Designing a nanobody against CbiX

The target was CbiX, a cobalamin biosynthesis protein from Lentisphaerota, possibly represented here by a single domain. The site was a lysine-rich surface of strands and loops with a helix alongside, and the binder was a 121-residue nanobody. Every structure and every effect on binding described here was computed, not measured.

Target sequence: MYLILKGKRMTKKAFIIVAHGSRLESANKEILALADNLKHKLSGYSETFHAFLEFTKPTLADTLDTLTEKGINHIIVFPYFLIEGSHLYDIKRIVSKYEELHKNISFCVTSHIGSFPGIEDFIANYLTLTS

Starting nanobody: QVQLVESGGGLVQAGGSLRLSCAASGFIPSIPRVRWYRQAPGKEREWVAAINLNLGNKYYADSVKGRFTISRDNAKNTVYLQMNSLKPEDTAVYYCNVLAHVDPDYSVEYWGQGTQVTVSA

Backbone model:
């Protein structure tokens, strides 16, 4: 699945927002709402998905199965976590297994949200604006 | 624009070694994956090796496995192909190929101009 533009081969991106998941459904619905809002804010040509590690569906593996079956060739996984932990290792391990099975697909795991460049500036700006 | 420059090709005797470099320059967003290809005269271009720069996974074609090693220099945005135990059959123009995050919706594939490797008997 790719396009040719100006003689260059291009492949469409798919984004996966990965959260821990919760037995509390209102928490899971916040992630669904975030994913829906991000679809609007991201470019209209990319596709945005969500996944959970535990407690609810779809799992990260479920979403990766769906994307690899659709012929998506570039998958970017965004860990929606504030702090580093064992779940980041789990995400990378799962994604690496899919890369071994689908060598034609490019996989990337971004930094988790708490380590984004500029996160402190964002927080500081929010705190000063609300005060 | 991403610009790719391969270097390190040359003439070497069978059993020798060469190290190819693929360096990206220009306005460089994220580059998740680098691949090496080669093309001998009169033959189709064939895949040789790949590295995932995000996860660190490395892959090789069967014809080069155990002889070639792909690696990265974390400080210089440079990927290397160390080619050991070279054979006349390895004679080809070697190209690096990158997939780059230069567009919000699409990654763009870029090719270098290639570097000649000639292995004499």
């Amino acid at each position: 699945m790719y396009l040719i533009l100006k003689g260059k081969r291009m492949t469409k991106k798919a984004f996966i927002i990965v959260a821990h998941g919760s037995r509390l459904e209102s928490a899971n619905k916040e992630i669904l709402a975030l994913a829906d809002n991000l679809k609007h804010k991201l470019s209209g040509y990319s596709e945005t998905f969500h996944a959970f590690l535990e407690f609810t569906k779809p799992t990260l593996a479920d979403t990766l199965d769906t994307l690899t079956e659709k012929g998506i060739n570039h998958i970017i996984v965004f860990p929606y976590f504030l702090i580093e932990g064992s779940h980041l290792y789990d995400i990378k391990r799962i994604v690496s297994k899919y890369e071994e099975l689908h060598k034609n697909i490019s996989f990337c795991v971004t930094s988790h949200i708490g380590s984004f460049p500029g996160i402190e500036d964002f927080i500081a700006n929010y705190l000063t604006l609300t005060s | 624009q991403v610009q790719l420059v391969e270097s390190g090709g040359g003439l070497v005797q069978a059993g020798g070694s060469l190290r190819l470099s693929c360096a990206a320059s220009g306005f460089i967003p994220s580059i998740p994956r680098v691949r090496w290809y080669r093309q001998a005269p009169g033959k189709e271009r064939e895949w040789v090796a790949a590295i995932n720069l995000n996860l660190g996974n490395k892959y090789y074609a069967d014809s080069v496995k155990g002889r070639f090693t792909i690696s990265r220099d974390n400080a210089k945005n440079t990927v290397y192909l160390q080619m050991n135990s070279l054979k006349p059959e390895d004679t080809a123009v070697y190209y690096c190929n990158v997939l780059a995050h230069v567009d919000p919706d699409y990654s763009v594939e870029y090719w270098g101009q290639g570097t000649q490797v000639t292995v004499s008997a």

Numbering is sequential along each chain, not by an antibody scheme. In the starting model, the nanobody's CDR3 loop ran along target residues Lys8 to Lys13, while CDR2 met the helix bearing Glu99. Each round mutated the best design so far, called the reference.

In round 1, Asn57 to Ser made the nanobody stick far less tightly in the prediction. This CDR2 asparagine had hydrogen-bonded to the target's Glu99. The variant could not be placed with confidence, so its contacts were unknown, but serine may have been too short to preserve that bond.

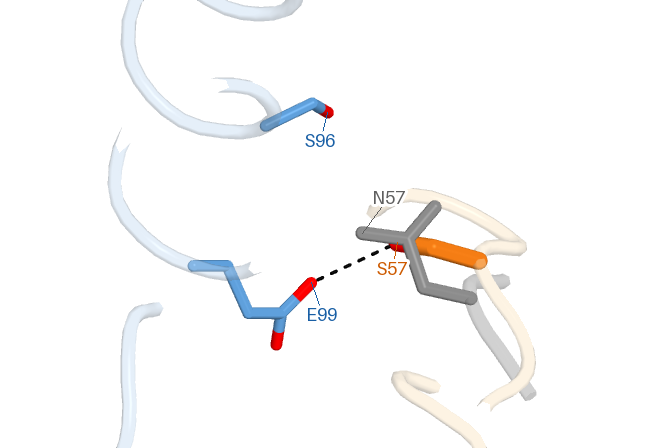
Asn57 to Ser near target Ser96 and Glu99, with the old side chain gray, the new one orange and target residues blue. In every panel, a dashed line is a polar contact in that particular model; the description keeps to bonds found in a majority of the models.

Round 2 combined Leu55 to Asn, Leu99 to Ile and Asp105 to Ser, and the variant was predicted to associate far less readily than the reference. Leu55 in CDR2 had rested against target Lys92 and Val109. In CDR3, Leu99 had met target Thr11 and His74, and Asp105 had bonded to Lys13, Tyr45 and Ser46. No reliable pose emerged, and the blame could not be divided.

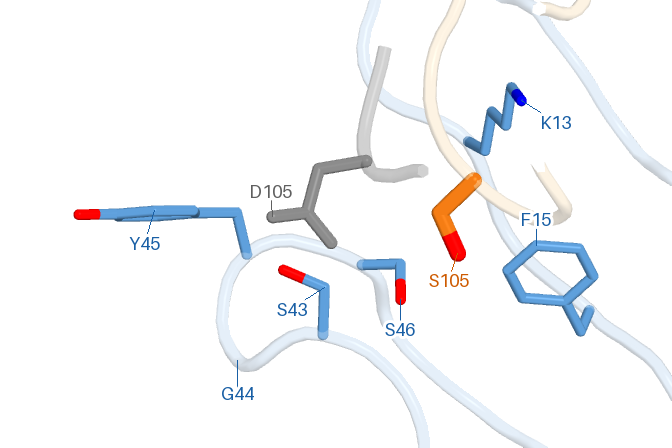
Asp105 to Ser, laid onto the earlier design's pose, near target Lys13, Tyr45 and Ser46.

In round 3, Glu109 to Lys strongly disfavored modelled binding. This CDR3 glutamate had paired backbones with the target's Arg9 and formed a salt bridge to its side chain. The variant's placement was uncertain, but putting a positive charge beside an arginine plausibly turned attraction into repulsion.

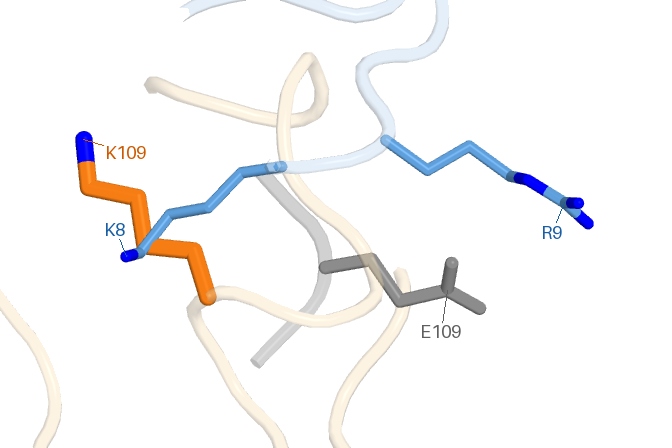
Glu109 to Lys, laid onto the earlier design's pose, near target Lys8 and Arg9.

Round 4 brought Leu99 to Phe, Asp103 to Ser and Tyr110 to Trp, and predicted binding fell sharply. Within CDR3, Asp103 had bonded through its backbone to target Lys13, and Tyr110 had leaned on Lys8. The larger rings may have crowded the interface, though without a dependable pose that remained a guess.

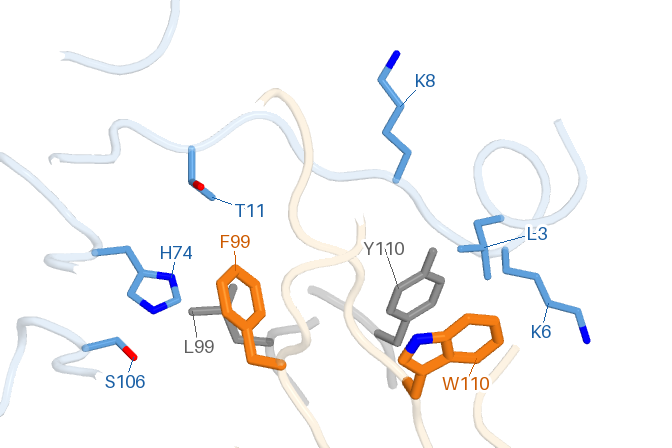
Leu99 to Phe and Tyr110 to Trp near target Lys8, Thr11 and His74.

With His101 to Ile and Asp105 to Glu in round 5, the nanobody was expected to bind less avidly. His101 in CDR3 had hydrogen-bonded to target Lys13 and His74 and touched Ile76. Isoleucine cannot make those side-chain bonds, and glutamate lengthens the acid that had faced Tyr45 and Ser46. Either could have mattered, and the pose was unresolved.

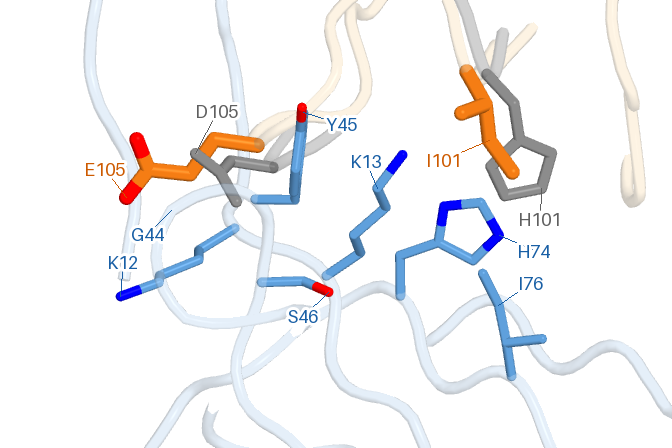
His101 to Ile and Asp105 to Glu near target Lys13, Tyr45, Ser46 and His74.

Round 6 swapped Tyr59 to Arg and Ser107 to Arg, leaving a much weaker predicted binder. Tyr59 in CDR2 had bonded to target Glu99 and lain against Glu100 and Lys103, while Ser107 in CDR3 had bonded to Thr11 and His74. No trustworthy pose resulted. Long, positive side chains perhaps fitted poorly among the target's lysines.

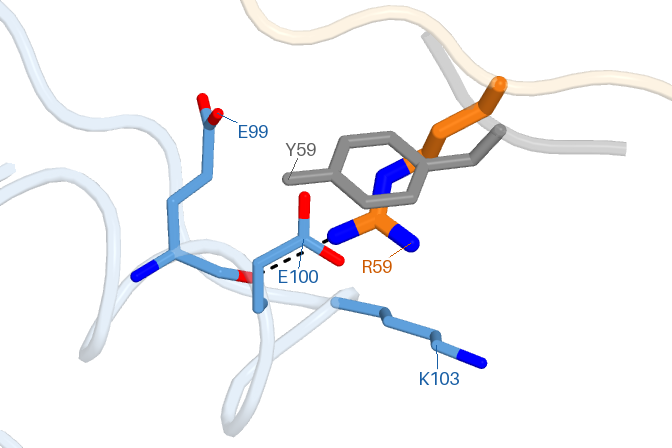
Tyr59 to Arg near target Glu99, Glu100 and Lys103.

In round 7, Asp103 to Ile and Pro104 to Ile made the nanobody stick less tightly in the model. Pro104 had only grazed target Lys13, Phe15 and Ser46, and Asp103 had bonded through its backbone. The variant had no settled placement, but two branched residues and the loss of proline might have reshaped the tip of CDR3.

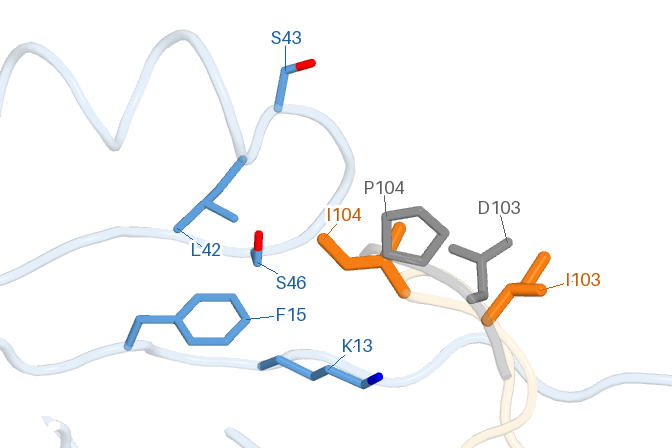
Asp103 to Ile and Pro104 to Ile near target Lys13, Phe15 and Ser46.

Round 8 paired Arg33 to Thr with Leu99 to Asn, and this variant was predicted to associate more readily, becoming the reference. Arg33 in CDR1 had bonded to the backbone of target Lys103 and Ile105, whereas threonine just brushed Glu99 and Ser106. Asn99 gave up the leucine's packing and scarcely reached target Ser106. Meanwhile, the framework's Trp47 came against target Lys103. The new side chains did little themselves, so the pair may have let the nanobody settle differently.

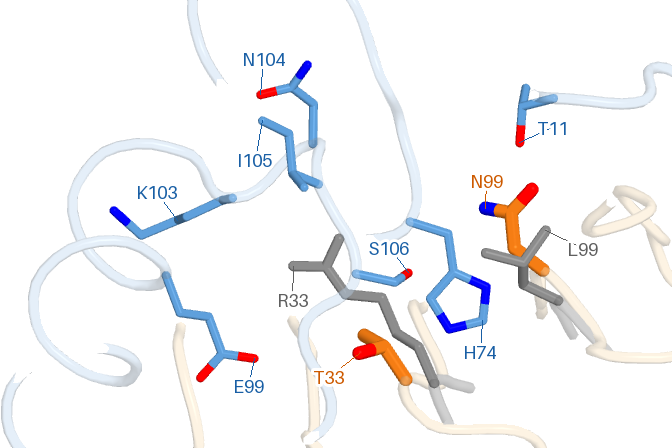
Arg33 to Thr and Leu99 to Asn near target Thr11, His74, Glu99, Lys103 and Ser106.

In round 9, Asp103 to Ser alone favored modelled binding and was carried forward. The backbone bond to target Lys13 persisted, while the nanobody's Tyr106 lost touch with Leu3 and its Val108 with Met10. These contacts did not explain the gain. The same mutation had been part of round 4, a reminder that a losing combination need not condemn each member.

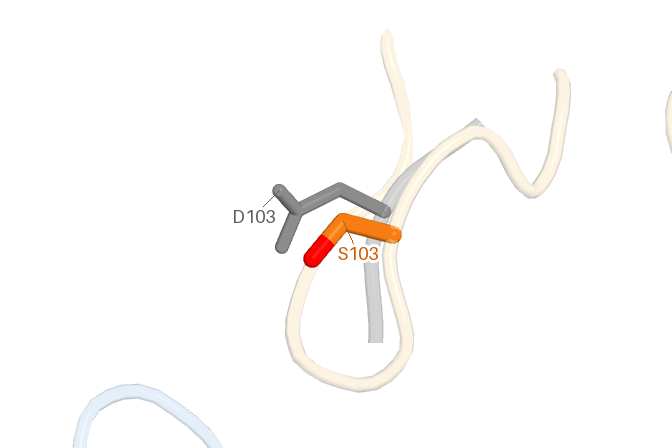
Asp103 to Ser, with no target residue close enough to be drawn.

Round 10 introduced Ser103 to Gly, Tyr106 to Phe and Tyr110 to Leu, and predicted binding went down. Glycine kept the bond to target Lys13, and phenylalanine lay against Met10 and Tyr45 as tyrosine had. Leu110, however, no longer held Lys8. Elsewhere, Asn99 gained a bond to target Ser106, and His101 left His74 and Ile76. Lost packing or a floppier loop could have been responsible.

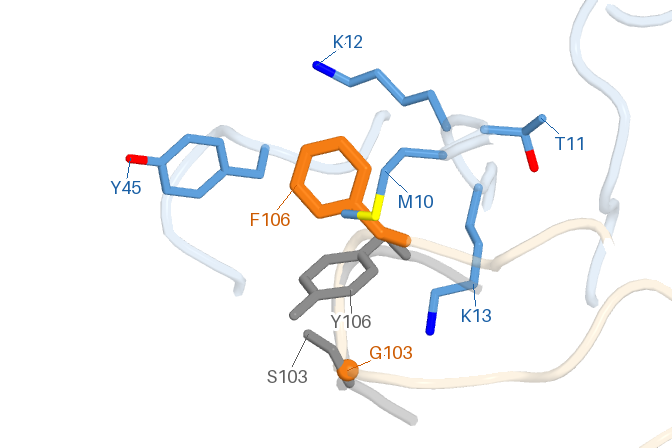
Ser103 to Gly and Tyr106 to Phe near target Met10, Lys13 and Tyr45.

With Val102 to Ala, Tyr106 to Trp and Ser107 to Ala in round 11, the nanobody was expected to bind more avidly, and all three CDR3 mutations entered the reference. Position 102 made no lasting contact either way. Trp106 left target Tyr45 but spread across Tyr2, Leu3, Met10, Thr11 and Lys12. Ala107 kept the backbone pairing with Thr11 and packed against Lys13 and His74, giving up serine's bond to the latter. Val108 regained target Met10, while His101 lost its packing on Lys13 and its hold on His74. The broad indole ring was an attractive explanation, though it was not tested alone.

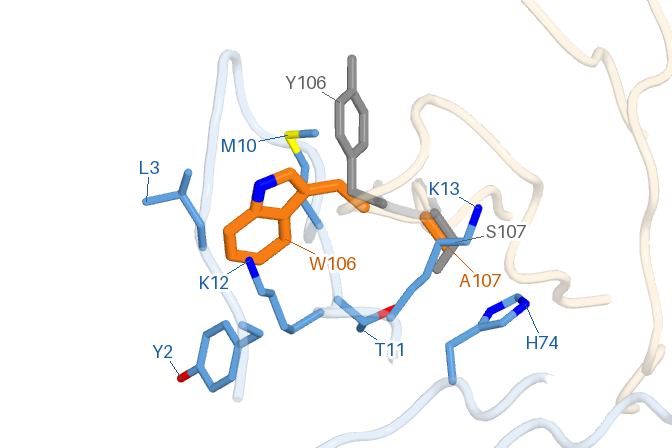
Tyr106 to Trp and Ser107 to Ala near target Tyr2, Leu3, Met10, Thr11, Lys12 and His74.

Round 12 swapped Asn57 to Gln and Asp105 to Ser, leaving a far weaker predicted binder. Asn57 had by now been bonding to both Ser96 and Glu99 of the target, but glutamine merely rested on Ser96, and Tyr59 slipped off Lys103. Ser105 kept its backbone pairing with Lys13 and added bonds to the Tyr45 and Ser46 backbone, while the nanobody's Arg35 gained one to target Ser106. The damage therefore seemed likelier to lie in CDR2.

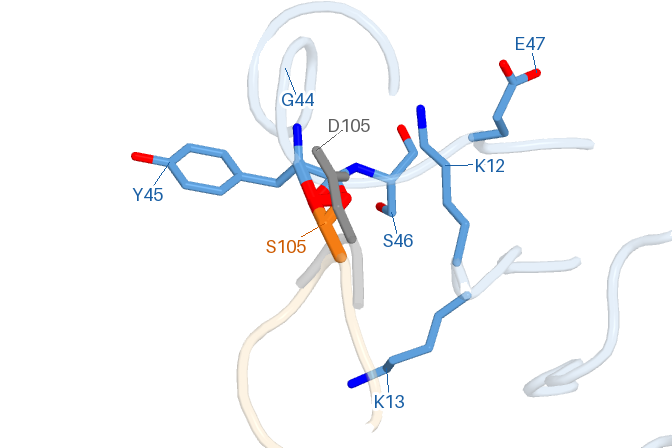
Asp105 to Ser near target Lys13, Tyr45 and Ser46.

In round 13, His101 to Pro and Asp105 to Glu made the nanobody stick less tightly in the prediction. Proline hardly reached target Lys13, to which histidine had hydrogen-bonded, and Glu105 simply preserved the backbone pairing. Pro104 picked up a backbone bond to Lys13, but Ala107 lost its packing there.

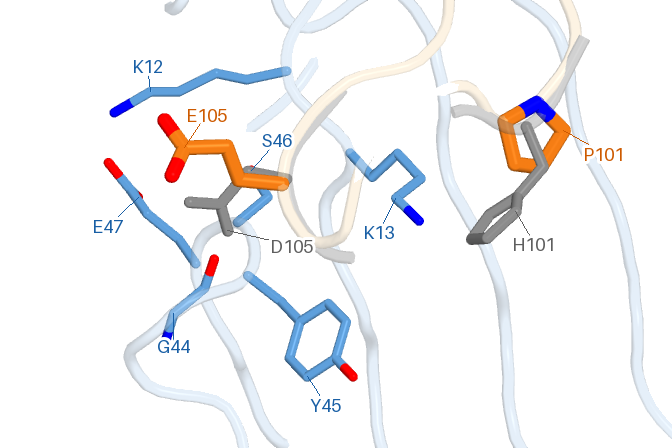
His101 to Pro and Asp105 to Glu near target Lys12, Lys13 and Tyr45.

Round 14 combined Pro32 to Val with His101 to Pro and Asp105 to Glu, and the variant was predicted to associate less readily than the reference. In CDR1, valine met target Cys108 where proline had met His74. Glu105 now packed against Lys12 and Tyr45 and formed a salt bridge to Lys12, yet the bond from position 101 to Lys13 was again missing.

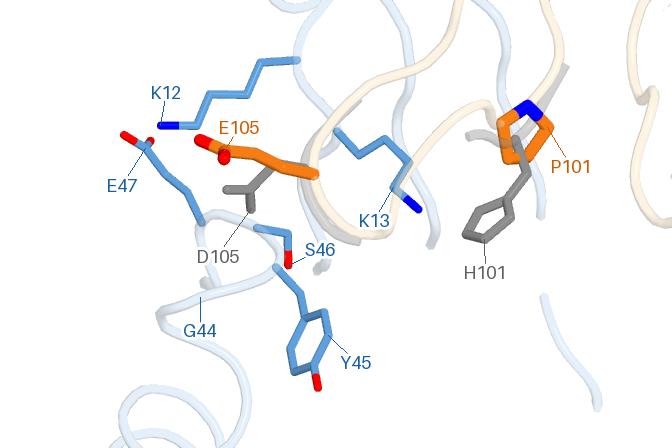
His101 to Pro and Asp105 to Glu near target Lys12, Lys13, Tyr45 and Ser46.

In round 15, His101 to Pro by itself disfavored modelled binding. Proline only skimmed target Lys13 and His74, so this mutation could have accounted for the previous two losses. Together with the isoleucine in round 5, it suggested that histidine's hydrogen bond was worth keeping, although proline may also have strained the loop.

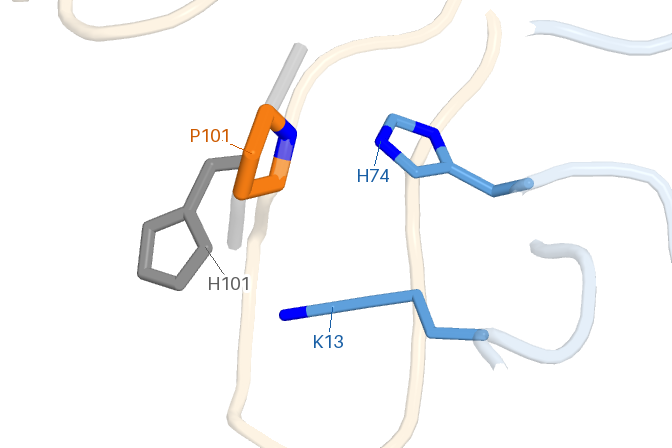
His101 to Pro near target Lys13 and His74.

Round 16 brought Asn57 to His, Asn99 to Leu and Pro104 to Asn, and predicted binding dropped steeply. Leu99 recovered packing on target Thr11, and Asn104 stayed as peripheral as the proline. His57 lay against target Ser96 but bonded to neither it nor Glu99. Every replacement of Asn57, shorter or longer, had accompanied a large loss, pointing to a need for its particular reach and geometry.

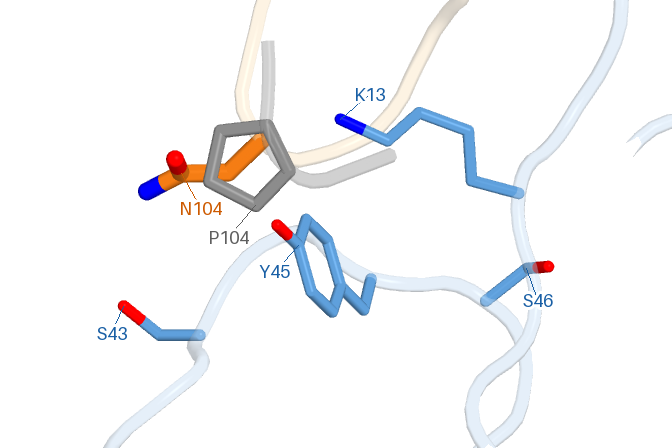
Pro104 to Asn near target Lys13, Ser43, Tyr45 and Ser46.

The best design was thus the one from round 11, carrying Arg33 to Thr, Leu99 to Asn, Val102 to Ala, Asp103 to Ser, Tyr106 to Trp and Ser107 to Ala. It was predicted to bind far better than the start, with a confidently modelled interface.

Final nanobody: QVQLVESGGGLVQAGGSLRLSCAASGFIPSIPTVRWYRQAPGKEREWVAAINLNLGNKYYADSVKGRFTISRDNAKNTVYLQMNSLKPEDTAVYYCNVNAHASPDWAVEYWGQGTQVTVSA

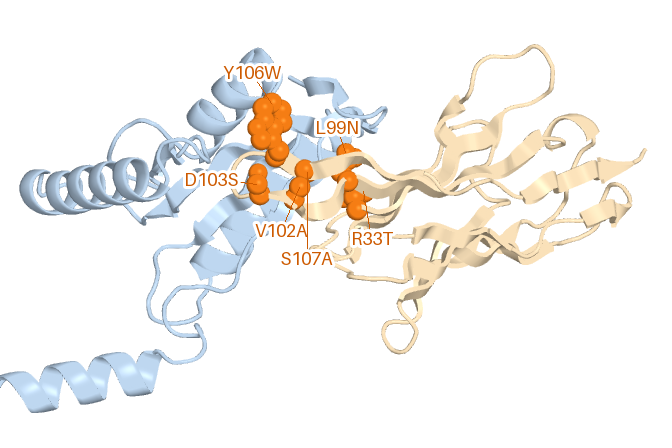
The final complex, with the target pale blue, the nanobody pale orange and side chains that differ from the start as orange spheres.

Against this target, the predictions favored two anchoring regions. In CDR2, Asn52, Asn57 and Tyr59 converged on target Glu99 with neutral hydrogen-bonding side chains, and Leu55 supplied hydrophobic packing against Lys92 and Val109. Nearby, the nanobody's Arg35 and Trp47 held the loop around target Lys103. In CDR3, positions 105, 107 and 109 paired backbones with target Lys13, Thr11 and Arg9, like an added beta strand.

Along that strand, the favored side chains were histidine at 101, aspartate at 105, a broad aromatic at 106, a small residue at 107, glutamate at 109 and tyrosine at 110, with serine at the loop tip at 103. Smaller polar residues at 33 and 99 were favored as a pair. The clearest things to avoid, each supported by a single mutation, were shortening Asn57, putting proline at 101 and facing target Arg9 with a positive charge. New contacts elsewhere did not rescue predicted binding when the bonds from Asn57 or His101 were lost.